Scientist: How does a nanobody grip a surface where greasy methionines and valines lie among charged side chains and exposed backbone? That is the problem posed by this site on the N-terminal domain of a resolvase from Pseudomonadota.

The target is: MANQRIGYVRVSSLNQNPERQLDGIKLDKVFTDKASARNTNRPQLQAALNHIRSGDTLIVHSMDRLARNVEDMVKLVREMNDRGVSVNSLRRI

The starting nanobody is: QVQLVETGGGLVQPGGSLRLSCTASGFTSGTPLLTWYRQAPGKQRELVAVIFWDEGDTNYTDSVRGRFTISRDNTKNMVYLQMNSLKPEDTAVYYCNVGSPESWGQGTQVTVSS

Predicted complex (target, then binder):
């Protein structure tokens, strides 16, 4: 089975096309969380992490979409790397 | 194995600046993030800053945001931490971590004291 490219998107409104945050990238599946006031849950991120396998790539627009704080973001990326999963951001310098 | 060498620590007065350097042998194209951590006496090691090697994204803990800058020299396999406006609470041993979360160097001591 080929390695998959899995997108994760967090948006403030579902009336937008969430895949446009990741335009220009070929993706096998996209998981989208809806941001709301005071909602810190990321159930679709959890679903993405449960779907992803060793050799897959998790793609986000920027790394800060993965967690509320930098400590948790780094911990998550390290956990993915330990599972053999690459985490890539589309943000460029 | 990955070898990490931190340098640039020292004694500095409050409000001063230091630039830490990390040289790592064994960088690979698959290295996803490079970090600085610090450990003060009697405390757990804590994250300070992160840079993502390929994308160049940076981020910082709130206690250092706006004062510290992580950077990379793309020609020398070097990672830097520019520390400005230093405070006594920044006193710690500073470590870089690259390639593997279990790979730690000896660290470099930063002491901020009048």
């Amino acid at each position: 089975m080929a390695n998959q490219r899995i997108g994760y998107v967090r948006v403030s409104s579902l009336n937008q096309n969430p895949e446009r945050q990741l335009d220009g990238i070929k993706l096998d599946k996209v998981f989208t969380d809806k941001a709301s006031a005071r909602n810190t849950n990321r159930p679709q991120l959890q679903a993405a992490l449960n779907h992803i396998r060793s050799g897959d790539t998790l793609i986000v627009h920027s790394m800060d979409r993965l967690a509320r704080n930098v400590e948790d973001m780094v911990k998550l990326v390290r956990e993915m790397n330990d599972r053999g999963v690459s985490v890539n951001s589309l943000r460029r310098i | 194995q990955v070898q990490l060498v931190e340098t640039g620590g020292g004694l500095v007065q409050p409000g001063g600046s230091l630039r830490l350097s990390c040289t790592a042998s064994g960088f690979t194209s698959g290295t996803p993030l490079l970090t600085w951590y610090r450990q003060a006496p009697g405390k757990q090691r804590e994250l300070v800053a992160v840079i993502f090697w390929d994308e160049g994204d940076t981020n910082y803990t709130d206690s250092v945001r706006g004062r510290f800058t992580i950077s990379r020299d793309n020609t020398k396999n070097m990672v830097y931490l520019q520390m400005n406006s230093l405070k006594p609470e920044d006193t710690a041993v500073y470590y870089c971590n690259v390639g593997s979360p279990e790979s730690w160097g000896q660290g470099t001591q930063v002491t901020v004291s009048s």

Colleague: Structures and outcomes here are all computed, so each verdict reflects a model's view of the interface and no experiment. Numbering runs sequentially along each chain, without an antibody scheme. Initially, the binder's Leu33, Leu47, Val50 and Phe52 cover a helical patch that includes the target's Met63, Val70, Met73, Val74 and Val77. The binder's Glu55 and Asp57 hydrogen-bond to target Ser89, and its Asn97 to target Arg78.

Scientist: Each step mutates the binder and is compared with the reference, the best design so far. What does p.Val50Ile in CDR2 do?

Colleague: It is predicted to diminish binding sharply. Val50 rests against target Val74, and with isoleucine the model cannot place the binder reliably. The spot may be too snug for even one extra carbon.

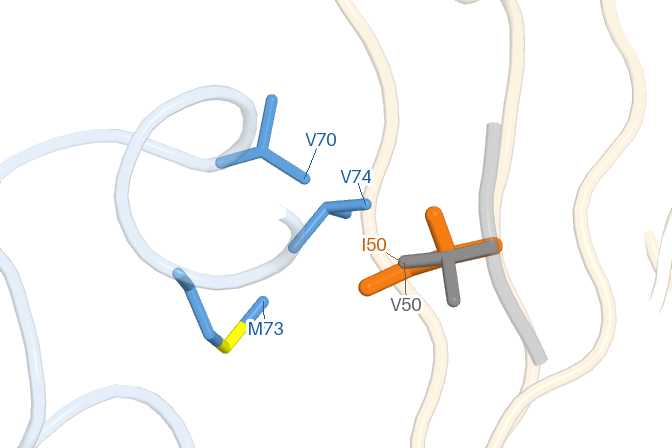
The p.Val50Ile mutation near target Val70, Met73 and Val74, with the old side chain gray, the new one orange and target residues blue. Here and below, any dashes link polar atoms that lie close in one sampled model; the discussion ignores those that don't recur across predictions.

Scientist: And p.Pro101Thr, in CDR3?

Colleague: Predicted binding is essentially unchanged. Neither residue makes a lasting contact with the target, and the loop apparently manages without proline's rigidity. We keep the starting design.

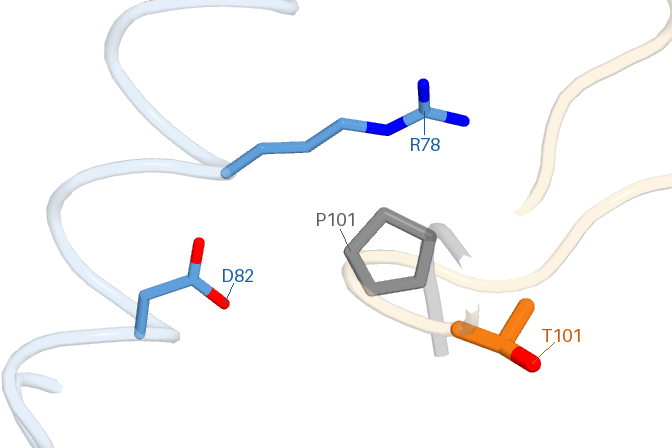
The p.Pro101Thr mutation with target Arg78 and Asp82.

Scientist: What about p.Phe52Tyr/p.Glu55His/p.Gly56Val/p.Asp57Ser, all in CDR2?

Colleague: That is expected to be a far weaker binder, with no dependable docking arrangement. Phe52 lay against target Met63, Met73 and Val77, Glu55 and Asp57 bonded to target Ser89, and Gly56 had no steady partner. A hydroxyl among hydrophobic groups, altered hydrogen bonding or a stiffer loop could each hurt, but we cannot separate them.

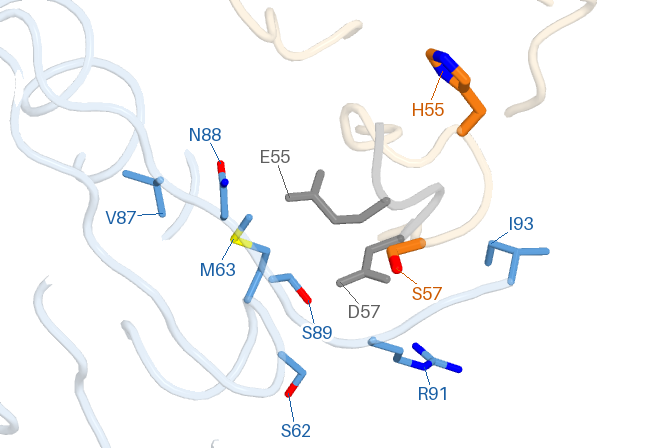
The p.Glu55His and p.Asp57Ser mutations laid onto the earlier pose, near target Met63, Asn88, Ser89 and Arg91.

Scientist: How does p.Pro101Phe fare?

Colleague: It is predicted to diminish binding, and the binder's placement becomes uncertain. Proline had no stable contact to lose, so contacts don't explain this. Since threonine is tolerated, the bulky aromatic ring may be the trouble.

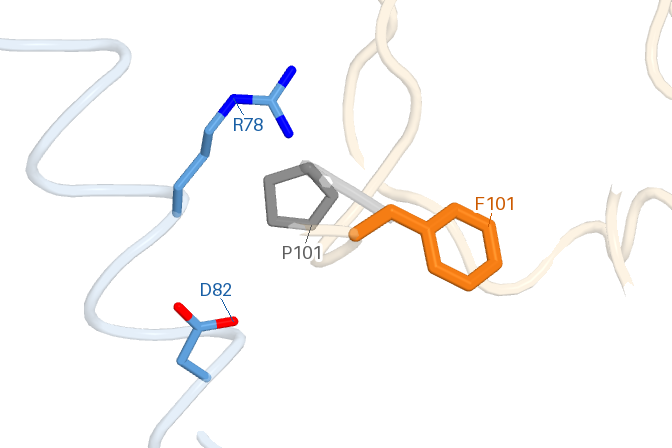
The p.Pro101Phe mutation with target Arg78 and Asp82.

Scientist: And p.Pro101Lys at the same position?

Colleague: It is expected to bind about as well as the reference, which stays. Like proline, lysine finds no steady partner on the target. A long, flexible chain can perhaps escape into solvent where a ring cannot.

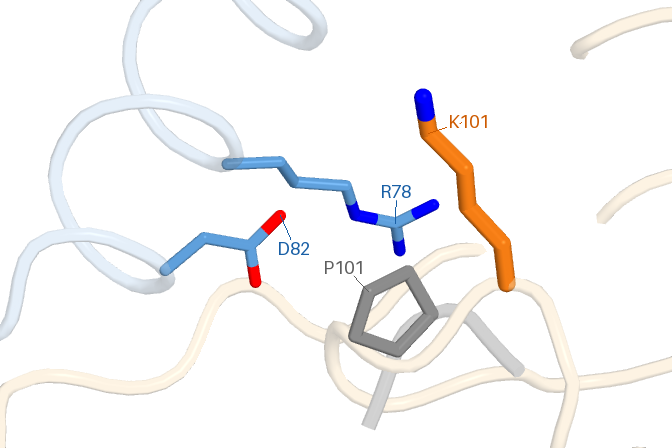
The p.Pro101Lys mutation with target Arg78 and Asp82.

Scientist: What comes of p.Asn59Arg in CDR2?

Colleague: Predicted binding holds level, so it is not adopted. Arginine preserves asparagine's contact with target Val70 and adds a salt bridge to target Asp64. The cost of stripping water from both charges may cancel what the pairing earns.

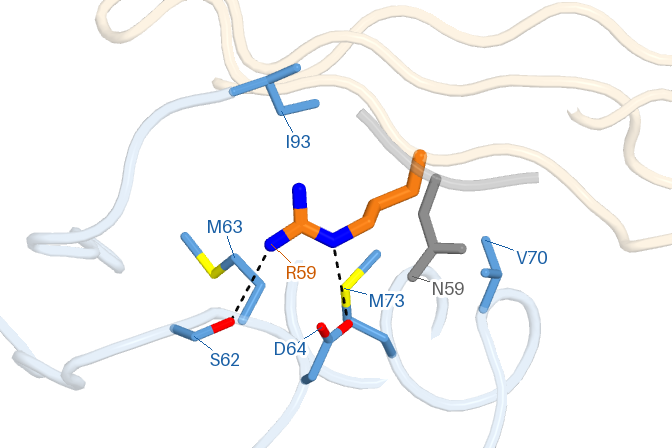
The p.Asn59Arg mutation near target Met63, Asp64, Val70 and Met73.

Scientist: Next is p.Asp54Gln/p.Gly99Asn, spanning CDR2 and CDR3.

Colleague: The pair is predicted to boost binding and becomes the reference. Gly99 had no steady contact, whereas Asn99 leans on target Arg78 and hydrogen-bonds to target Asn81. Position 54 stays unengaged, but the binder's Asp57 now reaches target Met63, and its Asn59 reaches Met73. The new amide plausibly helps, although neither mutation appears alone to settle the credit.

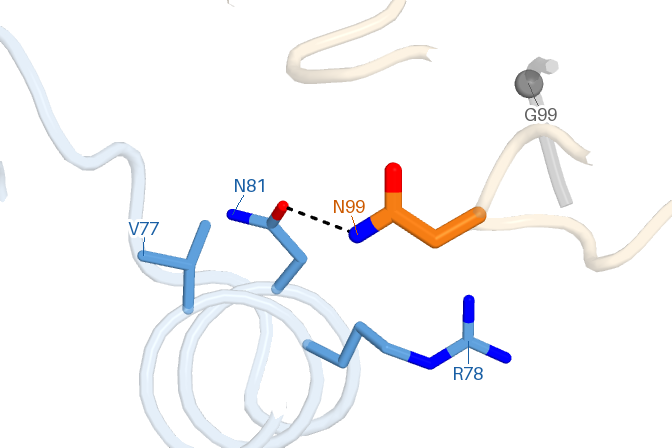
The p.Gly99Asn mutation, with the old binder laid onto the new pose, near target Val77, Arg78 and Asn81.

Scientist: On that background, what of p.Phe52Met/p.Asp57Ile/p.Asn59Tyr/p.Ser100Thr?

Colleague: Expect a much weaker binder. Met52 retains target Met63 but loses Met73 and Val77. Ile57 gives up Met63 and the hydrogen bond to Ser89, lying instead along target Arg91, Arg92 and Ile93. Tyr59 adds Met63 to its neighbours, while Thr100 trades a hydrogen bond with target Asp82 for contact with Asn81. The binder's Glu102 also ends up near Asp82, acid beside acid. The lost ring and hydrogen bonds are suspects, though none is isolated.

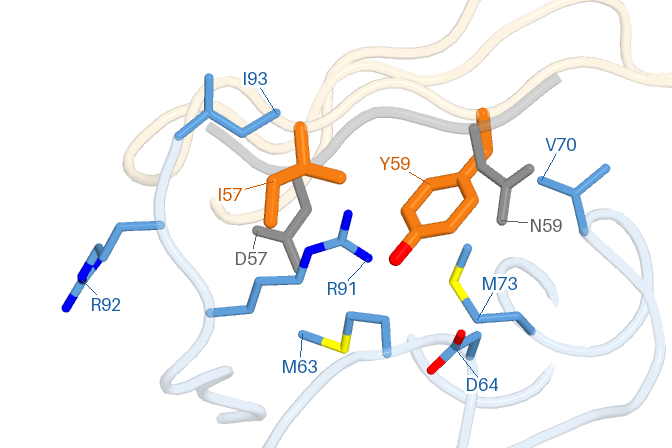
The p.Asp57Ile and p.Asn59Tyr mutations near target Met63, Val70, Met73, Arg91, Arg92 and Ile93.

Scientist: And p.Leu33Ile/p.Glu55Val, in CDR1 and CDR2?

Colleague: Together they leave predicted binding about where it was, and the reference stands. Ile33 keeps target Val77 and adds Arg78. Val55 still touches target Asn88 but cannot make glutamate's hydrogen bond to the Ser89 backbone, and the binder's Pro32 and Asn99 lose their contact and hydrogen bond, respectively, with target Asn81. Gains and losses may offset, or those links may matter little.

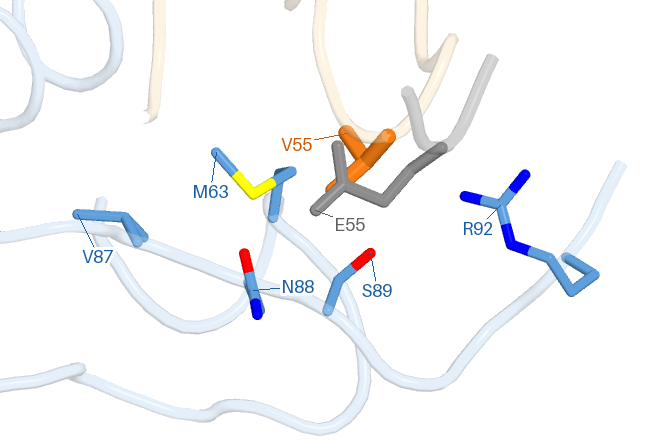
The p.Glu55Val mutation near target Val87, Asn88 and Ser89.

Scientist: What does p.Asp57Glu do in CDR2?

Colleague: It is expected to give a stronger binder, and we carry it forward. Glutamate keeps aspartate's contact with target Met63 and hydrogen bond to Ser89. It also bonds to the Met63 backbone and nestles against target Ser62 and Arg91. The extra methylene seems to supply the necessary reach, outweighing a closer approach to the like-charged target Asp64.

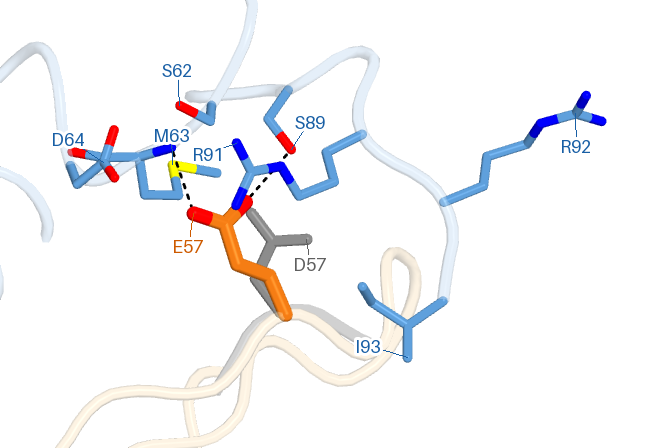
The p.Asp57Glu mutation among target Ser62, Met63, Asp64, Ser89 and Arg91.

Scientist: How about p.Val50Trp?

Colleague: The prediction is that binding diminishes drastically. Where valine sat against target Val74, tryptophan leaves no credible model of the complex. Both larger residues tried here have that effect, which suggests a tight space.

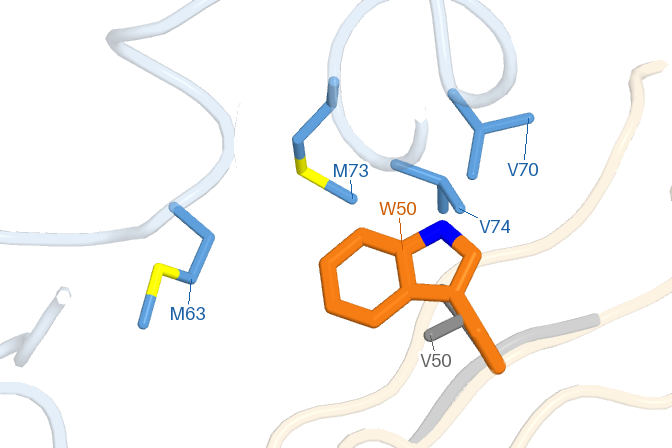
The p.Val50Trp mutation laid onto the earlier pose, near target Met63, Val70, Met73 and Val74.

Scientist: What happens with p.Phe52Leu?

Colleague: This variant is expected to be a weaker binder. Leucine holds on to target Met63 but falls short of Met73 and Val77, and the binder's Asn59 loses Met73 too. Hydrophobicity alone seems insufficient without the span of the ring.

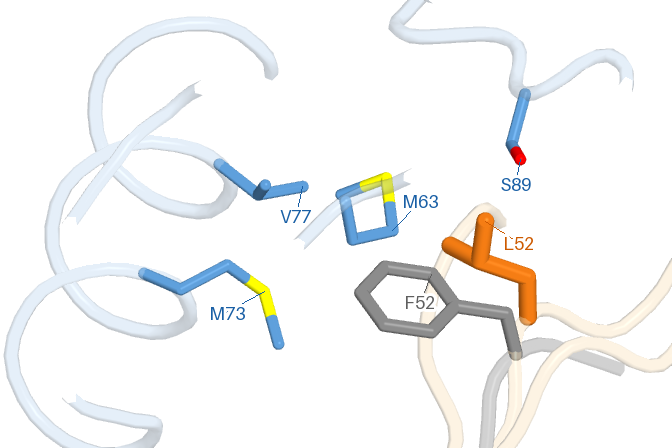
The p.Phe52Leu mutation with target Met63, Met73, Val77 and Ser89.

Scientist: And p.Phe52Trp?

Colleague: It is also predicted to diminish binding. Tryptophan touches target Met63, Met73 and Val77 just as phenylalanine does, so the contacts offer no explanation. Taken with leucine, it suggests that the exact size and shape matter.

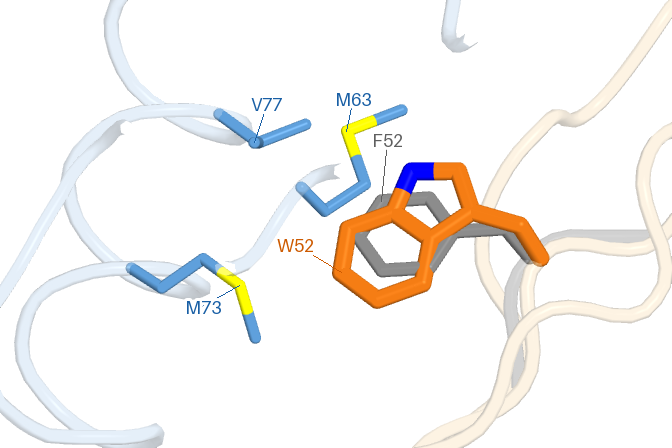
The p.Phe52Trp mutation with target Met63, Met73 and Val77.

Scientist: Where does p.Glu55Ser leave us?

Colleague: With an expected stronger binder, which becomes the reference. Serine keeps the main-chain hydrogen bond that Glu55 makes with target Ile93 in the previous reference, but relinquishes Ser89. The binder's Gln54 takes over the bond to the Ser89 backbone and settles against target Asn88, while its Leu33 gains target Arg78. A small polar residue may make room for its neighbour. Valine brought no such benefit, though in another background and with a second mutation.

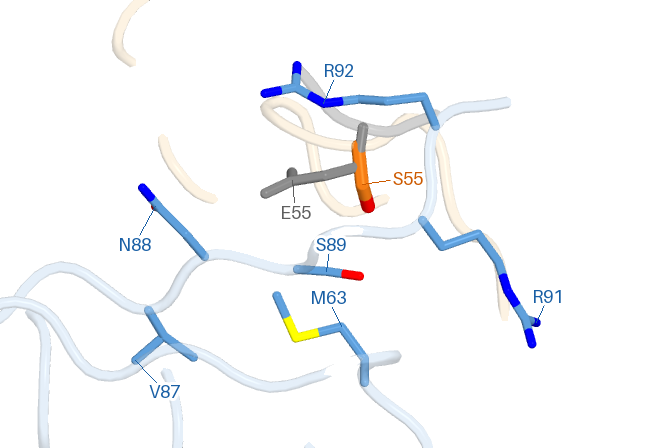
The p.Glu55Ser mutation near target Val87, Asn88, Ser89 and Arg91.

Scientist: Back in CDR3, what about p.Asn99Arg?

Colleague: No real change in binding is predicted, so Asn99 stays. Arginine swaps the hydrogen bond to target Asn81 for a salt bridge with Asp82, and the binder's Tyr37 gains a hydrogen bond to target Arg78. But Arg99 also lies against Arg78, and that repulsion may cancel the gains.

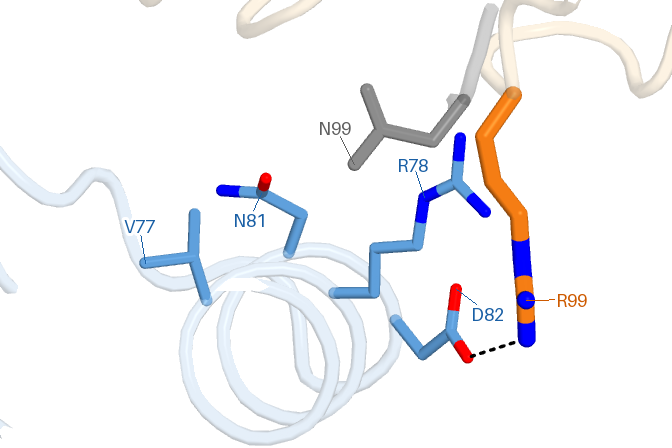
The p.Asn99Arg mutation near target Val77, Arg78, Asn81 and Asp82.

Scientist: And p.Glu102Gly, in the same loop?

Colleague: Predicted binding again stays much the same, and Glu102 is retained. Glycine forfeits a salt bridge to target Arg78, while the binder's Asn97 and Asn99 lose hydrogen bonds to target Arg78 and Asn81, respectively. Meanwhile its framework residues Thr35 and Tyr37 bond to Arg78, which seems able to switch partners at little cost.

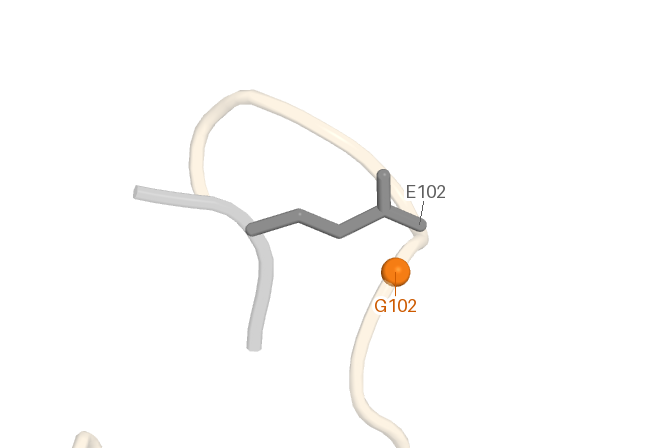
The p.Glu102Gly mutation, with the old binder laid onto the new pose and no target residue close enough to draw.

Scientist: What is the result of p.Phe52Arg?

Colleague: It is predicted to diminish binding severely. Arginine still touches target Met63 but abandons Met73 and Val77, hydrogen-bonding to Asn88 and Ser89 instead. The binder's Gln54 loses its hold on those same residues, and its Leu33 loses target Arg78. A new hydrogen bond from binder Thr61 to target Glu71 does not compensate. Polar bonds appear a poor substitute for covering the hydrophobic patch.

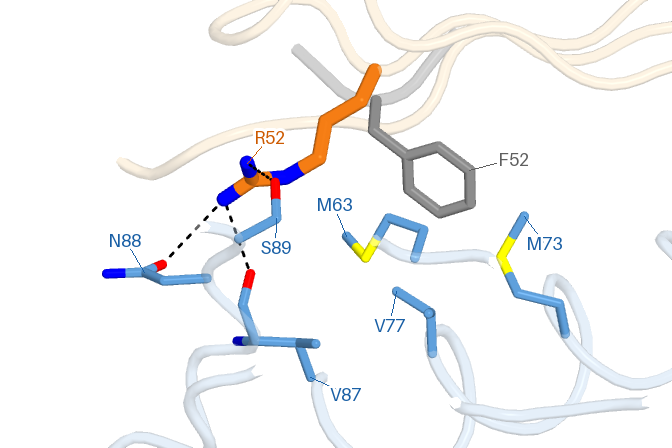
The p.Phe52Arg mutation near target Met63, Met73, Val77, Asn88 and Ser89.

Scientist: And p.Pro32Asn/p.Trp53Thr/p.Ser100Glu/p.Glu102Thr, across the CDRs?

Colleague: That combination is predicted to boost binding and becomes the reference. Ser100 only grazed target Asn81, whereas Glu100 lies against target Arg78 and takes over the salt bridge from position 102, where threonine is unengaged. Asn32 merely brushes Asn81, which proline touched, and position 53 has no steady contact either way. Arg78 gains hydrogen bonds from the binder's Tyr37 and Asn99 backbone, and binder Phe52 extends to target Val74, while the Asn97 bond to Arg78 and the Asn99 bond to Asn81 disappear. Relocating the acid may help, but no single mutation can claim the gain.

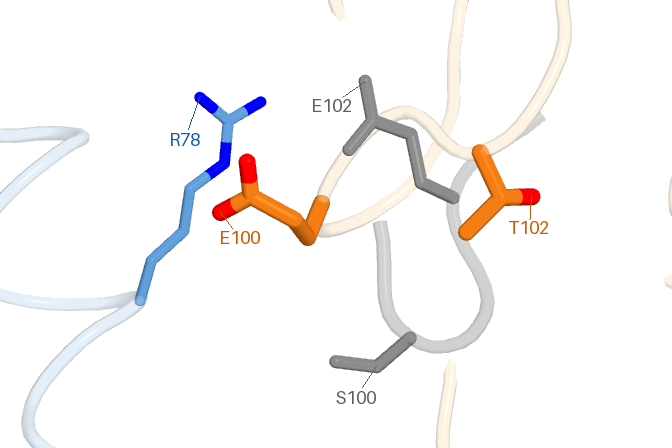
The p.Ser100Glu and p.Glu102Thr mutations, with the old binder laid onto the new pose, beside target Arg78.

Scientist: Which design is best overall?

Colleague: That one, which is expected to be a far stronger binder than the start and has a confidently modelled interface. It carries p.Pro32Asn/p.Trp53Thr/p.Asp54Gln/p.Glu55Ser/p.Asp57Glu/p.Gly99Asn/p.Ser100Glu/p.Glu102Thr.

Its sequence is: QVQLVETGGGLVQPGGSLRLSCTASGFTSGTNLLTWYRQAPGKQRELVAVIFTQSGETNYTDSVRGRFTISRDNTKNMVYLQMNSLKPEDTAVYYCNVNEPTSWGQGTQVTVSS

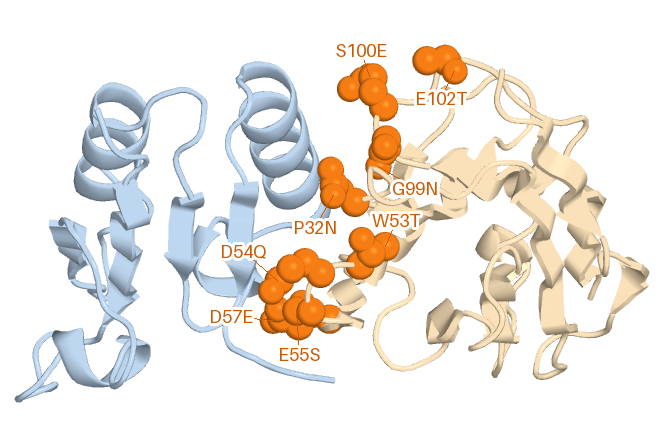
The whole final complex, with the target pale blue, the binder pale orange and side chains that differ from the start as orange spheres.

Scientist: So what does this target want from a binder?

Colleague: The predictions favor a closely fitted hydrophobic core, with the binder's Phe52 across target Met63, Met73, Val74 and Val77, a small Val50 against Val70 and Val74, and Leu33 and Leu47 alongside. At one edge they favor polar groups that reach the target's backbone: Glu57 for Met63, and Gln54 for Ser89, next to a small Ser55. At the other, the best design surrounds target Arg78 with an acid at binder position 100 and hydrogen bonds from Tyr37 and the Asn99 backbone, though that arrangement's separate contribution is uncertain.

They argue against enlarging binder position 50, replacing Phe52 or putting phenylalanine at 101. Nor do they reward every salt bridge, since arginine at 59 or 99 makes one without any gain in predicted binding.